# Recognizing a FecCD-family protein with a loop and a helical surface

A protein surface built largely from β-strands sets a binder two chemical tasks. Its exposed nonpolar side chains need covering with groups of matching shape, while any backbone amides and carbonyls buried along the way need hydrogen-bond partners to replace water. The target here is a putative ABC transporter permease of the FecCD family from Pseudomonadota, possibly just one domain of it, and the binder is a 94-residue minibinder. All structures and effects described are computed predictions for the binding interface, and none has been measured.

Target sequence: MVFKNHGSAVHNGQDCSSGYEFSENLLKNIAIQVKSSNFRKGKDWKAVMGGLPILISIDDEVFLRGVLSGEEKLNKDDVVIADVKLIQTIEQNKIVNNYRAVNVIEHKKSSQICTF

Starting binder: SLPFYLGEEPIYDENGNFIAIEIQPIPEELLEIIEKAGNAESEEDIDRVAREIERRYMRPNRRFLRANGVESDDPREIARWLARLGRVLRRAQQ

Here is the predicted structure of the unmutated complex.
């Protein structure tokens, strides 16, 4: 069997996970800098993880409710420390990474990050 | 060096705002290695794939591999990871 490529695709979100799951890994204590959030739902937040721009879903219900209600004041460039589940699926010879914050440990305000 | 392409490329708008991820297909060279790994039926087959990884340019980009959940630098463990990928790709093409 010879594997064939199907060209490039553009993803604006990660809620279509209809492909074949290849891998699931738990990344512990990961710093995620939030660049934008979807205040209507916990999906497709734009973030940076280790210098890599990613789309991430928030699966920590308590944290997400706090953000959506306004009790958790989450601003652009704030850093969230979380356990992140990486689910990799295969769709048409493309590996699609699905990042999910499953346990939010800490929320660091960007205004509280000091540099000397 | 060739990128280890499980690649997501960010797309930015005219103002520099990150708006989307473009997902690139797996490079043809890597697909050949993945296919060989997916056909592995023995530890000797895995050893052959591991040697090809060392020889051809698959020395792992450690940062990229860790971001994809592969903690090992061992070519045999990488070969096993590629074998799993190859088996799933085969099923996806049925």
């Amino acid at each position: 069997m010879v594997f064939k490529n199907h060209g490039s695709a553009v993803h604006n979100g990660q809620d279509c996970s209809s492909g074949y799951e290849f891998s699931e890994n738990l990344l512990k204590n990961i710093a995620i800098q939030v660049k934008s959030s979807n205040f209507r739902k916990g999906k497709d937040w734009k973030a940076v993880m280790g210098g890599l721009p990613i789309l991430i879903s928030i699966d920590d219900e308590v944290f997400l409710r706090g953000v959506l209600s306004g009790e958790e004041k989450l601003n652009k460039d704030d850093v969230v420390i979380a356990d992140v589940k990486l689910i990799q699926t295969i769709e048409q010879n493309k590996i699609v990474n699905n990042y999910r914050a499953v346990n939010v440990i800490e929320h660091k305000k960007s205004s509280q990050i000091c540099t000397f | 060096s060739l990128p280890f392409y499980l690649g997501e490329e960010p797309i930015y708008d005219e103002n520099g705002n990150f708006i989307a991820i473009e997902i690139q297909p797996i490079p043809e060279e890597l697909l050949e290695i993945i296919e060989k790994a997916g056909n592995a039926e023995s530890e000797e087959d895995i050893d052959r794939v591991a040697r090809e990884i060392e020889r051809r340019y698959m020395r792992p980009n450690r940062r990229f591999l860790r971001a994809n959940g592969v903690e090992s630098d061992d070519p045999r463990e990488i070969a096993r990871w590629l074998a799993r990928l190859g088996r799933v790709l085969r099923r996806a093409q049925q």

In the starting model, a long binder loop runs across the target, touching it near Pro53 and Lys94 and along its N-terminal segment. The binder's fourth helix lies against target Tyr20, Phe22, Ile90 and Ile95. Each candidate mutates the working design, the best binder so far, and is compared with it.

## 1. F18Y

With F18Y introduced, the predicted affinity of the binder for the target falls. Phe18, in the binder's long loop, rests on target Lys46, Pro53, Ile54 and Leu55. The tyrosine candidate has no reliable docked structure, so its contacts are unknown. This largely nonpolar patch may have no room or partner for a hydroxyl, and Phe18 stays.

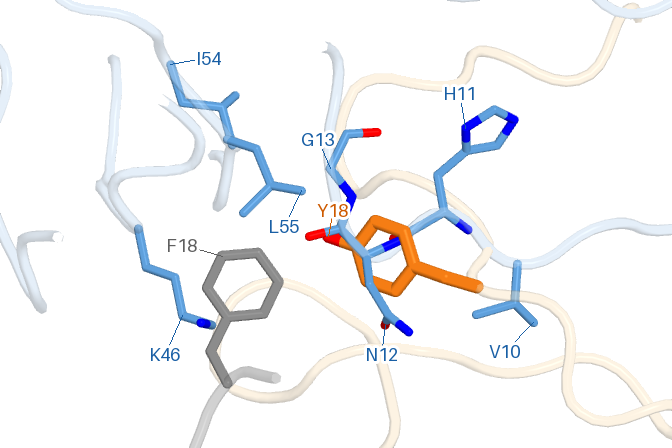
F18Y laid onto the earlier pose near target Lys46, Ile54 and Leu55, with the old side chain gray, the new one orange and target residues blue. Dashes in these pictures mark polar contacts in a single prediction; a bond that most other predictions lack is treated as absent in the text.

## 2. F18I

The F18I form of the binder is predicted to grip the target less tightly. Isoleucine keeps the position hydrophobic but replaces a flat ring with a shorter, branched group, and again no dependable complex emerges. The patch seems to recognize shape as well as hydrophobicity.

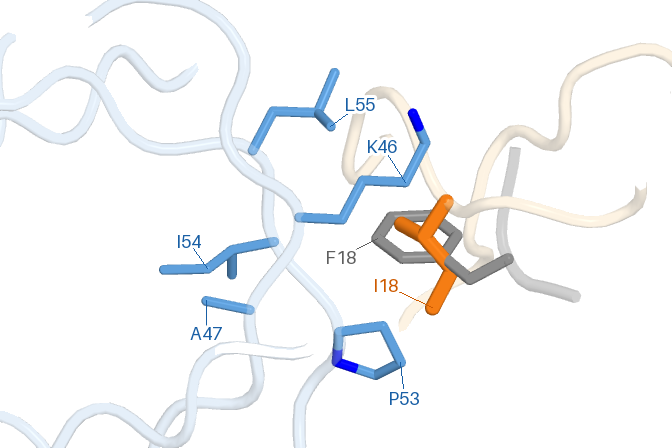
F18I laid onto the earlier pose beside target Lys46, Pro53, Ile54 and Leu55.

## 3. P25K

The modelled interface after P25K is plausibly less stable. Binder Pro25 lies against target Asn5, Gly7 and Ser8, whereas the lysine candidate cannot be placed with confidence. Proline restricts the backbone, so a flexible, charged replacement may leave the loop less prepared to bind. The proline is kept.

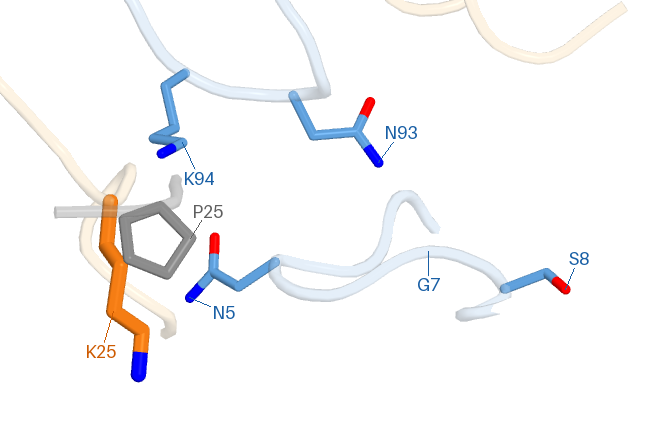
P25K with target Asn5, Gly7, Ser8, Asn93 and Lys94.

## 4. R91H and A92L

Relative to the working design, R91H with A92L makes the predicted interaction much weaker. Both sit in the fourth helix, where Ala92 contacts target Tyr20 and Arg91 only grazes it. The candidate's binding geometry is uncertain. Leucine could crowd a spot that suits a methyl group, but the two effects cannot be separated, and both mutations are dropped.

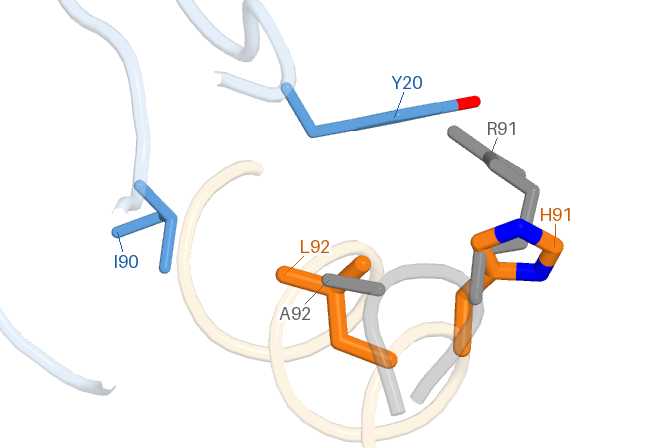
R91H and A92L near target Tyr20 and Ile90.

## 5. A20P and I23V

Evaluated together, A20P and I23V help predicted binding, and the binder shifts on the target. Binder Ala20 merely brushes target residues 10 to 12, whereas Pro20 sits on Ile54 and Leu55. Binder Ile23 has a backbone hydrogen bond to target Ala9 and touches His11, Lys94 and Val96; Val23 retains only Lys94.

Binder Ile21 now pairs its backbone with target Pro53, and Phe18 reaches target Lys35, while binder Glu8 and Pro10 lose contacts. The loop plausibly benefits from settling along the target's strands, though neither mutation can take sole credit. Both enter the working design.

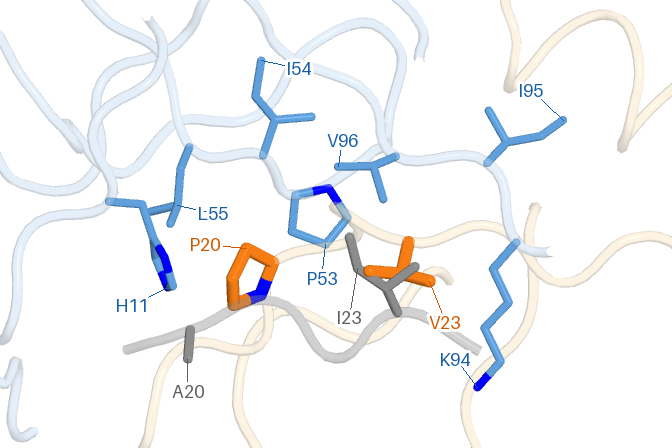
A20P and I23V among target Pro53, Ile54, Leu55, Lys94 and Val96.

## 6. F18W

Introducing F18W lowers the computed affinity sharply. In the shifted pose, binder Phe18 lies on target Lys35, Lys46 and Pro53, but tryptophan yields no trustworthy arrangement. Its double ring may be too large. With tyrosine and isoleucine also disfavored in the earlier pose, a close fit to the plain phenyl ring is the simplest inference.

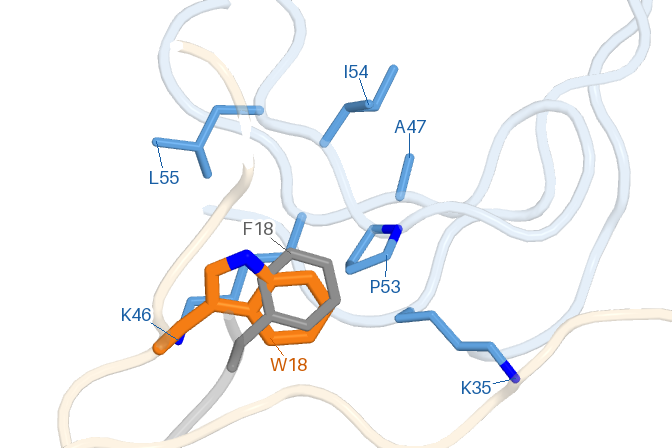
F18W near target Lys35, Lys46, Pro53 and Leu55.

## 7. E22P

The E22P form is expected to hold the target far less tightly. Binder Glu22 leans on target Leu55 and forms a backbone hydrogen bond with target Asn97. The proline candidate does not dock convincingly. Proline removes both the long polar side chain and the amide hydrogen, and either loss could disturb this stretch of loop.

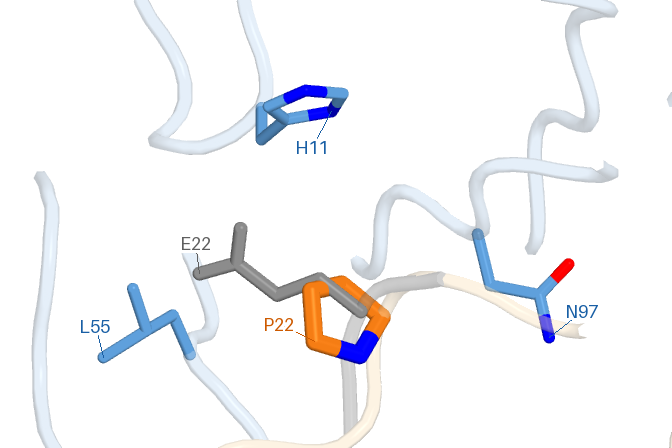
E22P beside target His11, Leu55 and Asn97.

## 8. Q24K

After Q24K, the modelled interface is plausibly much less stable. Binder Gln24 pairs with target Ile95 through the backbone, a bond that lysine could in principle also make, yet no clear binding mode remains. The contacts do not explain this, although a charge may be unwelcome here. Gln24 is retained.

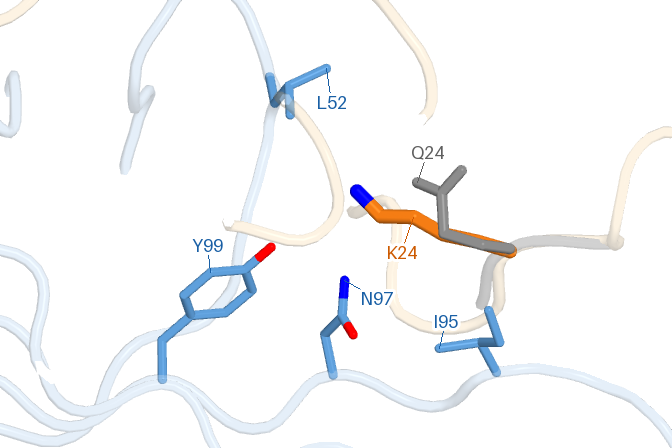
Q24K near target Leu52, Ile95, Asn97 and Tyr99.

## 9. E22Q and L85F

Compared with the working design, E22Q with L85F makes the predicted interaction far weaker. The first removes the charge from the loop residue beside target Leu55 and Asn97. The second enlarges a fourth-helix residue nestled among target Phe22, Ile90 and Ile95. Without a reliable model of the complex, this candidate cannot show which matters, and neither is adopted.

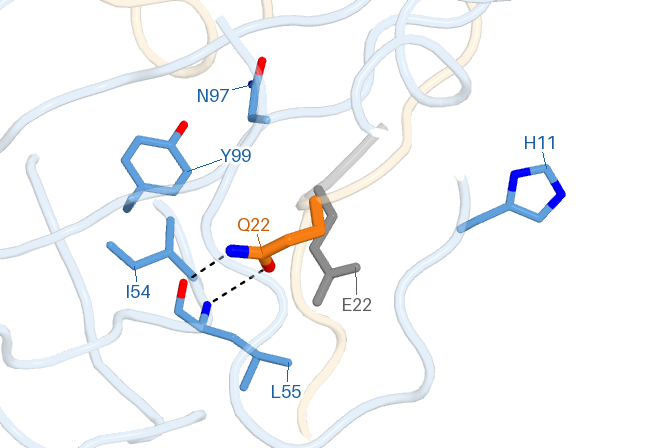
The E22Q mutation with target Ile54, Leu55, Asn97 and Tyr99.

## 10. N68A

On evaluation, N68A hurts predicted binding. Asn68, in the binder's third helix, hydrogen-bonds through its side chain to target Gln88 and Asn97 and touches Ile95. Alanine keeps only the backbone bond to Gln88, and binder Trp81 loses its own bond to that residue. New contacts from binder Ile26 and Arg84 apparently cannot repay the loss of this small polar network, so Asn68 stays.

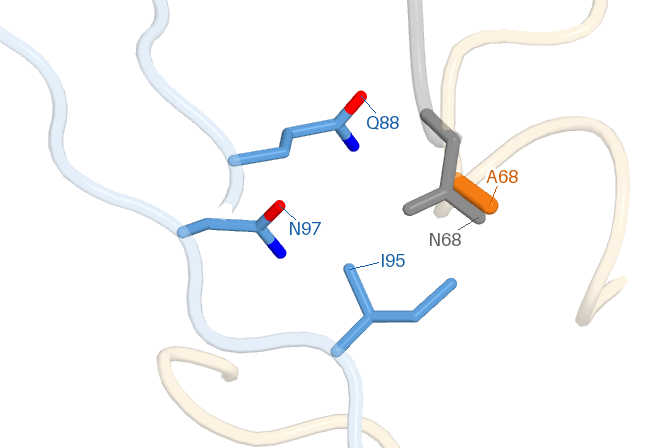
N68A facing target Gln88, Ile95 and Asn97.

## 11. E22W

With E22W in place, predicted affinity drops steeply, and the binder's position becomes uncertain. Unlike proline, tryptophan keeps the amide hydrogen, so backbone chemistry alone cannot account for the sensitivity of binder position 22. The space by target Leu55 and Asn97 may favor a slender, polar side chain such as glutamate.

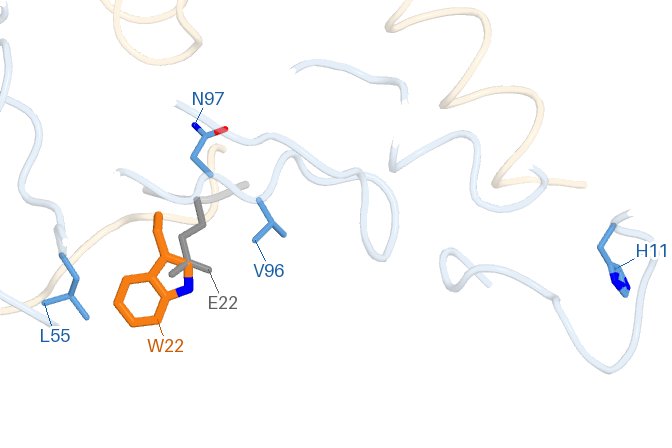
E22W near target Leu55, Val96 and Asn97.

## 12. I21L

The I21L binder is modelled as gripping the target less tightly. Leucine preserves both the packing and the backbone bond of binder Ile21 with target Pro53, and even adds contact with target Leu52. The contacts therefore offer no explanation. Isoleucine, which is kept, may better support an extended backbone because it branches at the β-carbon.

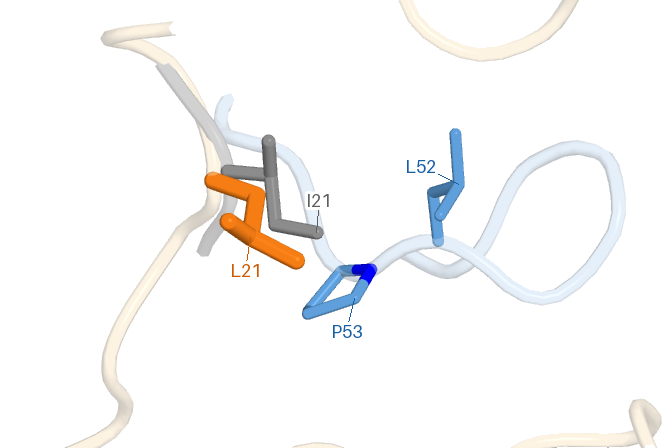
I21L against target Leu52 and Pro53.

## 13. N61F

The predicted interface after N61F is plausibly more stable. Neither asparagine nor phenylalanine at this binder loop position touches the target consistently. Elsewhere, binder Trp81 gains packing against target Gln88 and binder Arg84 gains a hydrogen bond to target Ser23, while binder Asn68 loses its side-chain bond to Gln88. The benefit is presumably indirect, perhaps through the seating of the neighboring helices. Phe61 joins the working design.

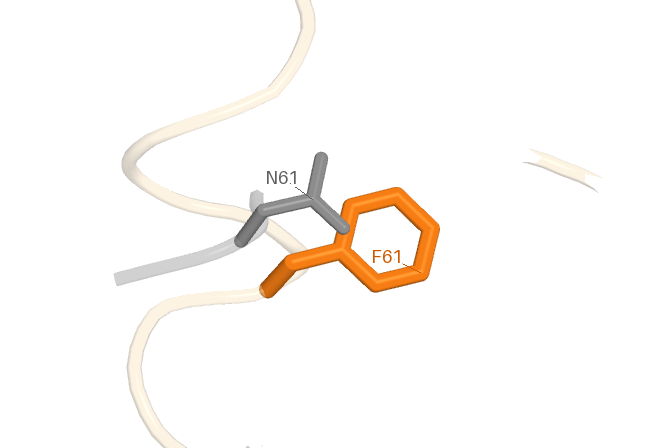
N61F, with no target residue close enough to be drawn.

## 14. L85F

Relative to the working design, L85F alone makes the computed interaction much weaker. Binder Leu85 fits among target Phe22, Ile90 and Ile95, and with phenylalanine no credible pose is found. The rigid ring probably overfills this hydrophobic cluster. That could also account for candidate 9, leaving the effect of E22Q unknown.

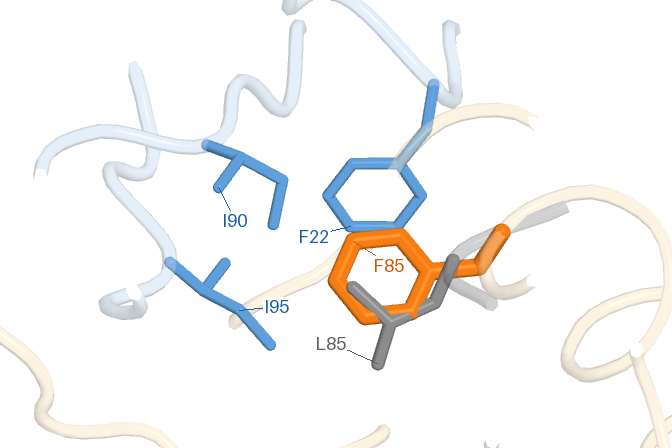
L85F laid onto the earlier pose among target Phe22, Ile90 and Ile95.

## 15. G69N

When evaluated, G69N helps predicted binding. Binder Gly69, just past the third helix, hardly reaches target Leu86. Asparagine rests against that leucine and hydrogen-bonds to target Tyr99, so its short amide seems well matched to a spot with both nonpolar and polar neighbors. Binder Glu22 and Val23 gain contact with target Asn97 and Val96, respectively, although binder Arg84 gives up hydrogen bonds to target Phe22 and Ser23. Asn69 is carried forward.

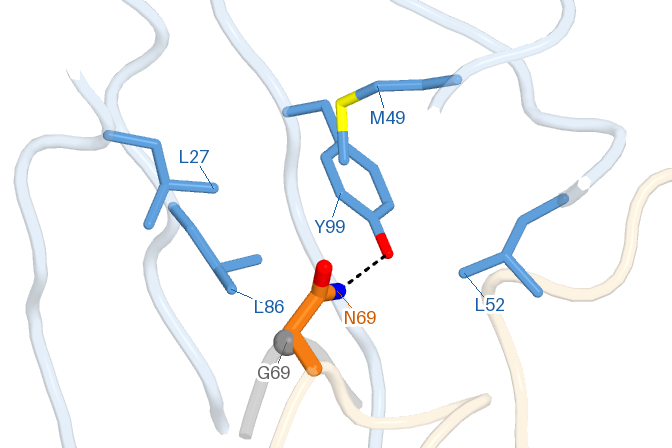
G69N near target Leu52, Leu86 and Tyr99.

## 16. F64M

With F64M introduced, the expected affinity falls a long way. Phe64, in the binder's third helix, covers target Ile95, which methionine scarcely touches. Binder Ile11, Phe18 and Glu22 also lose contacts, despite the return of the Arg84 hydrogen bonds. The broad ring may both shield Ile95 and help hold the loop in position, and it is retained.

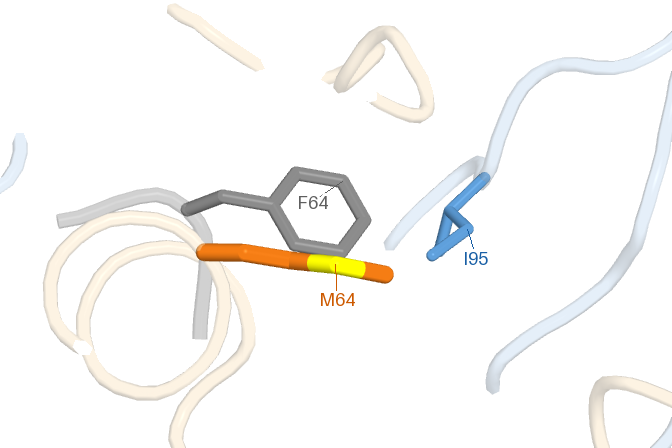
F64M beside target Ile95.

## 17. F4W

The F4W form is predicted to grip the target about as tightly as before. Neither ring at this loop position near the binder's N-terminus makes lasting contact with the target, so the extra aromatic surface presumably has nothing to recognize. The working design keeps Phe4.

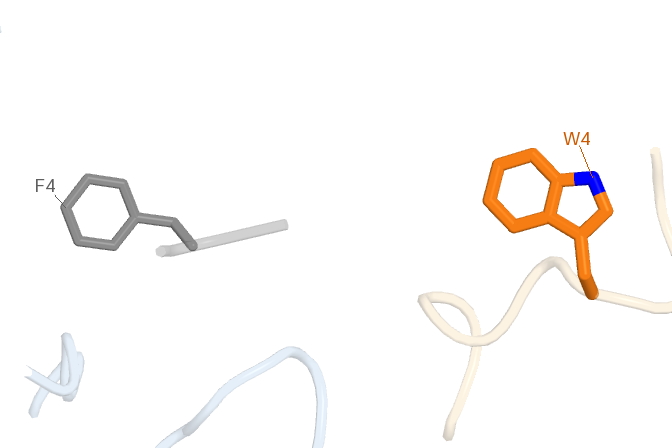
F4W with the old binder laid onto the new pose and no target residue near enough to draw.

## 18. Q24D

Following Q24D, the computed interface is plausibly less stable. The backbone bond from binder Gln24 to target Ile95 disappears, aspartate finds no regular partner, and the pose shifts. Binder Glu22 also loses its hydrogen bonds with target Leu55 and Asn97. Since lysine is disfavored too, neutral glutamine may support this backbone pairing better than a charge of either sign.

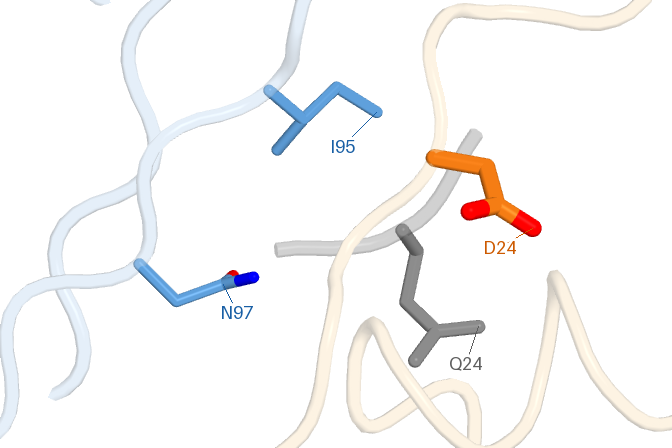
Q24D near target Ile95 and Asn97.

## 19. E9I

Against the working design, E9I makes the predicted interaction neither clearly stronger nor weaker. Both side chains at this binder loop position touch target Pro53. Any gain from a more hydrophobic contact may be offset as binder Phe18 and Glu22 lose some contacts with target Leu55 and Tyr99. Glu9 remains.

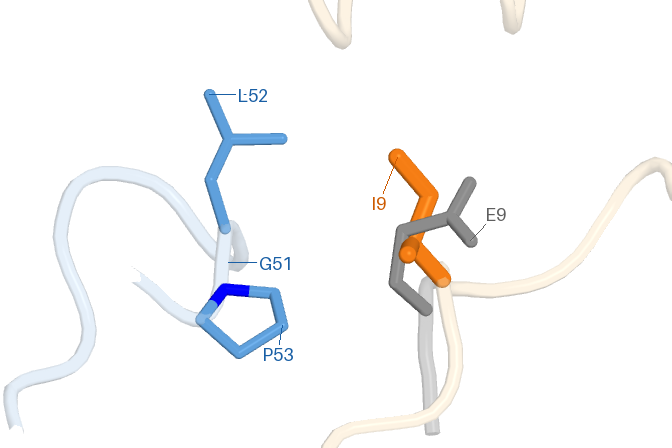
E9I beside target Gly51, Leu52 and Pro53.

## What the target asks of a binder

The best design is candidate 15, which carries A20P, I23V, N61F and G69N. It is predicted to bind far better than the starting binder, and its interface is modelled with confidence.

Final binder: SLPFYLGEEPIYDENGNFIPIEVQPIPEELLEIIEKAGNAESEEDIDRVAREIERRYMRPFRRFLRANNVESDDPREIARWLARLGRVLRRAQQ

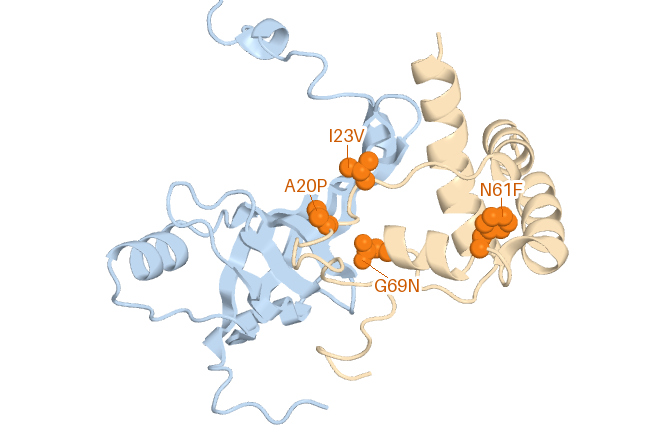
The final complex, with the target pale blue, the binder pale orange and side chains that differ from the start as orange spheres.

The predictions favor a loop whose backbone pairs with the target, joining binder Ile21 to Pro53, Glu22 to Asn97 and Gln24 to Ile95. The preferred side chains there are branched isoleucine, slender glutamate and neutral glutamine, respectively. Beside them, binder Phe18 spreads a plain phenyl ring over target Lys46, Pro53, Ile54 and Leu55, while Pro20 and Val23 are favored as a pair.

On the helical side, the models favor aromatic Phe64 and aliphatic Leu85 around target Ile95, with binder Trp81, Val88 and Ala92 extending the cover across target Phe22, Ile90 and Tyr20. Short amides suit binder positions 68 and 69, where they reach target Asn97 and Tyr99. Phe61 appears to help without touching the target.

The predictions argue against resizing binder Phe18, placing proline or a bulky ring at 22, charging 24, swapping Pro25 for lysine, replacing the ring at 64, trimming Asn68 or enlarging Leu85. At this site they reward side chains that fit closely and leave the loop's backbone pairing intact.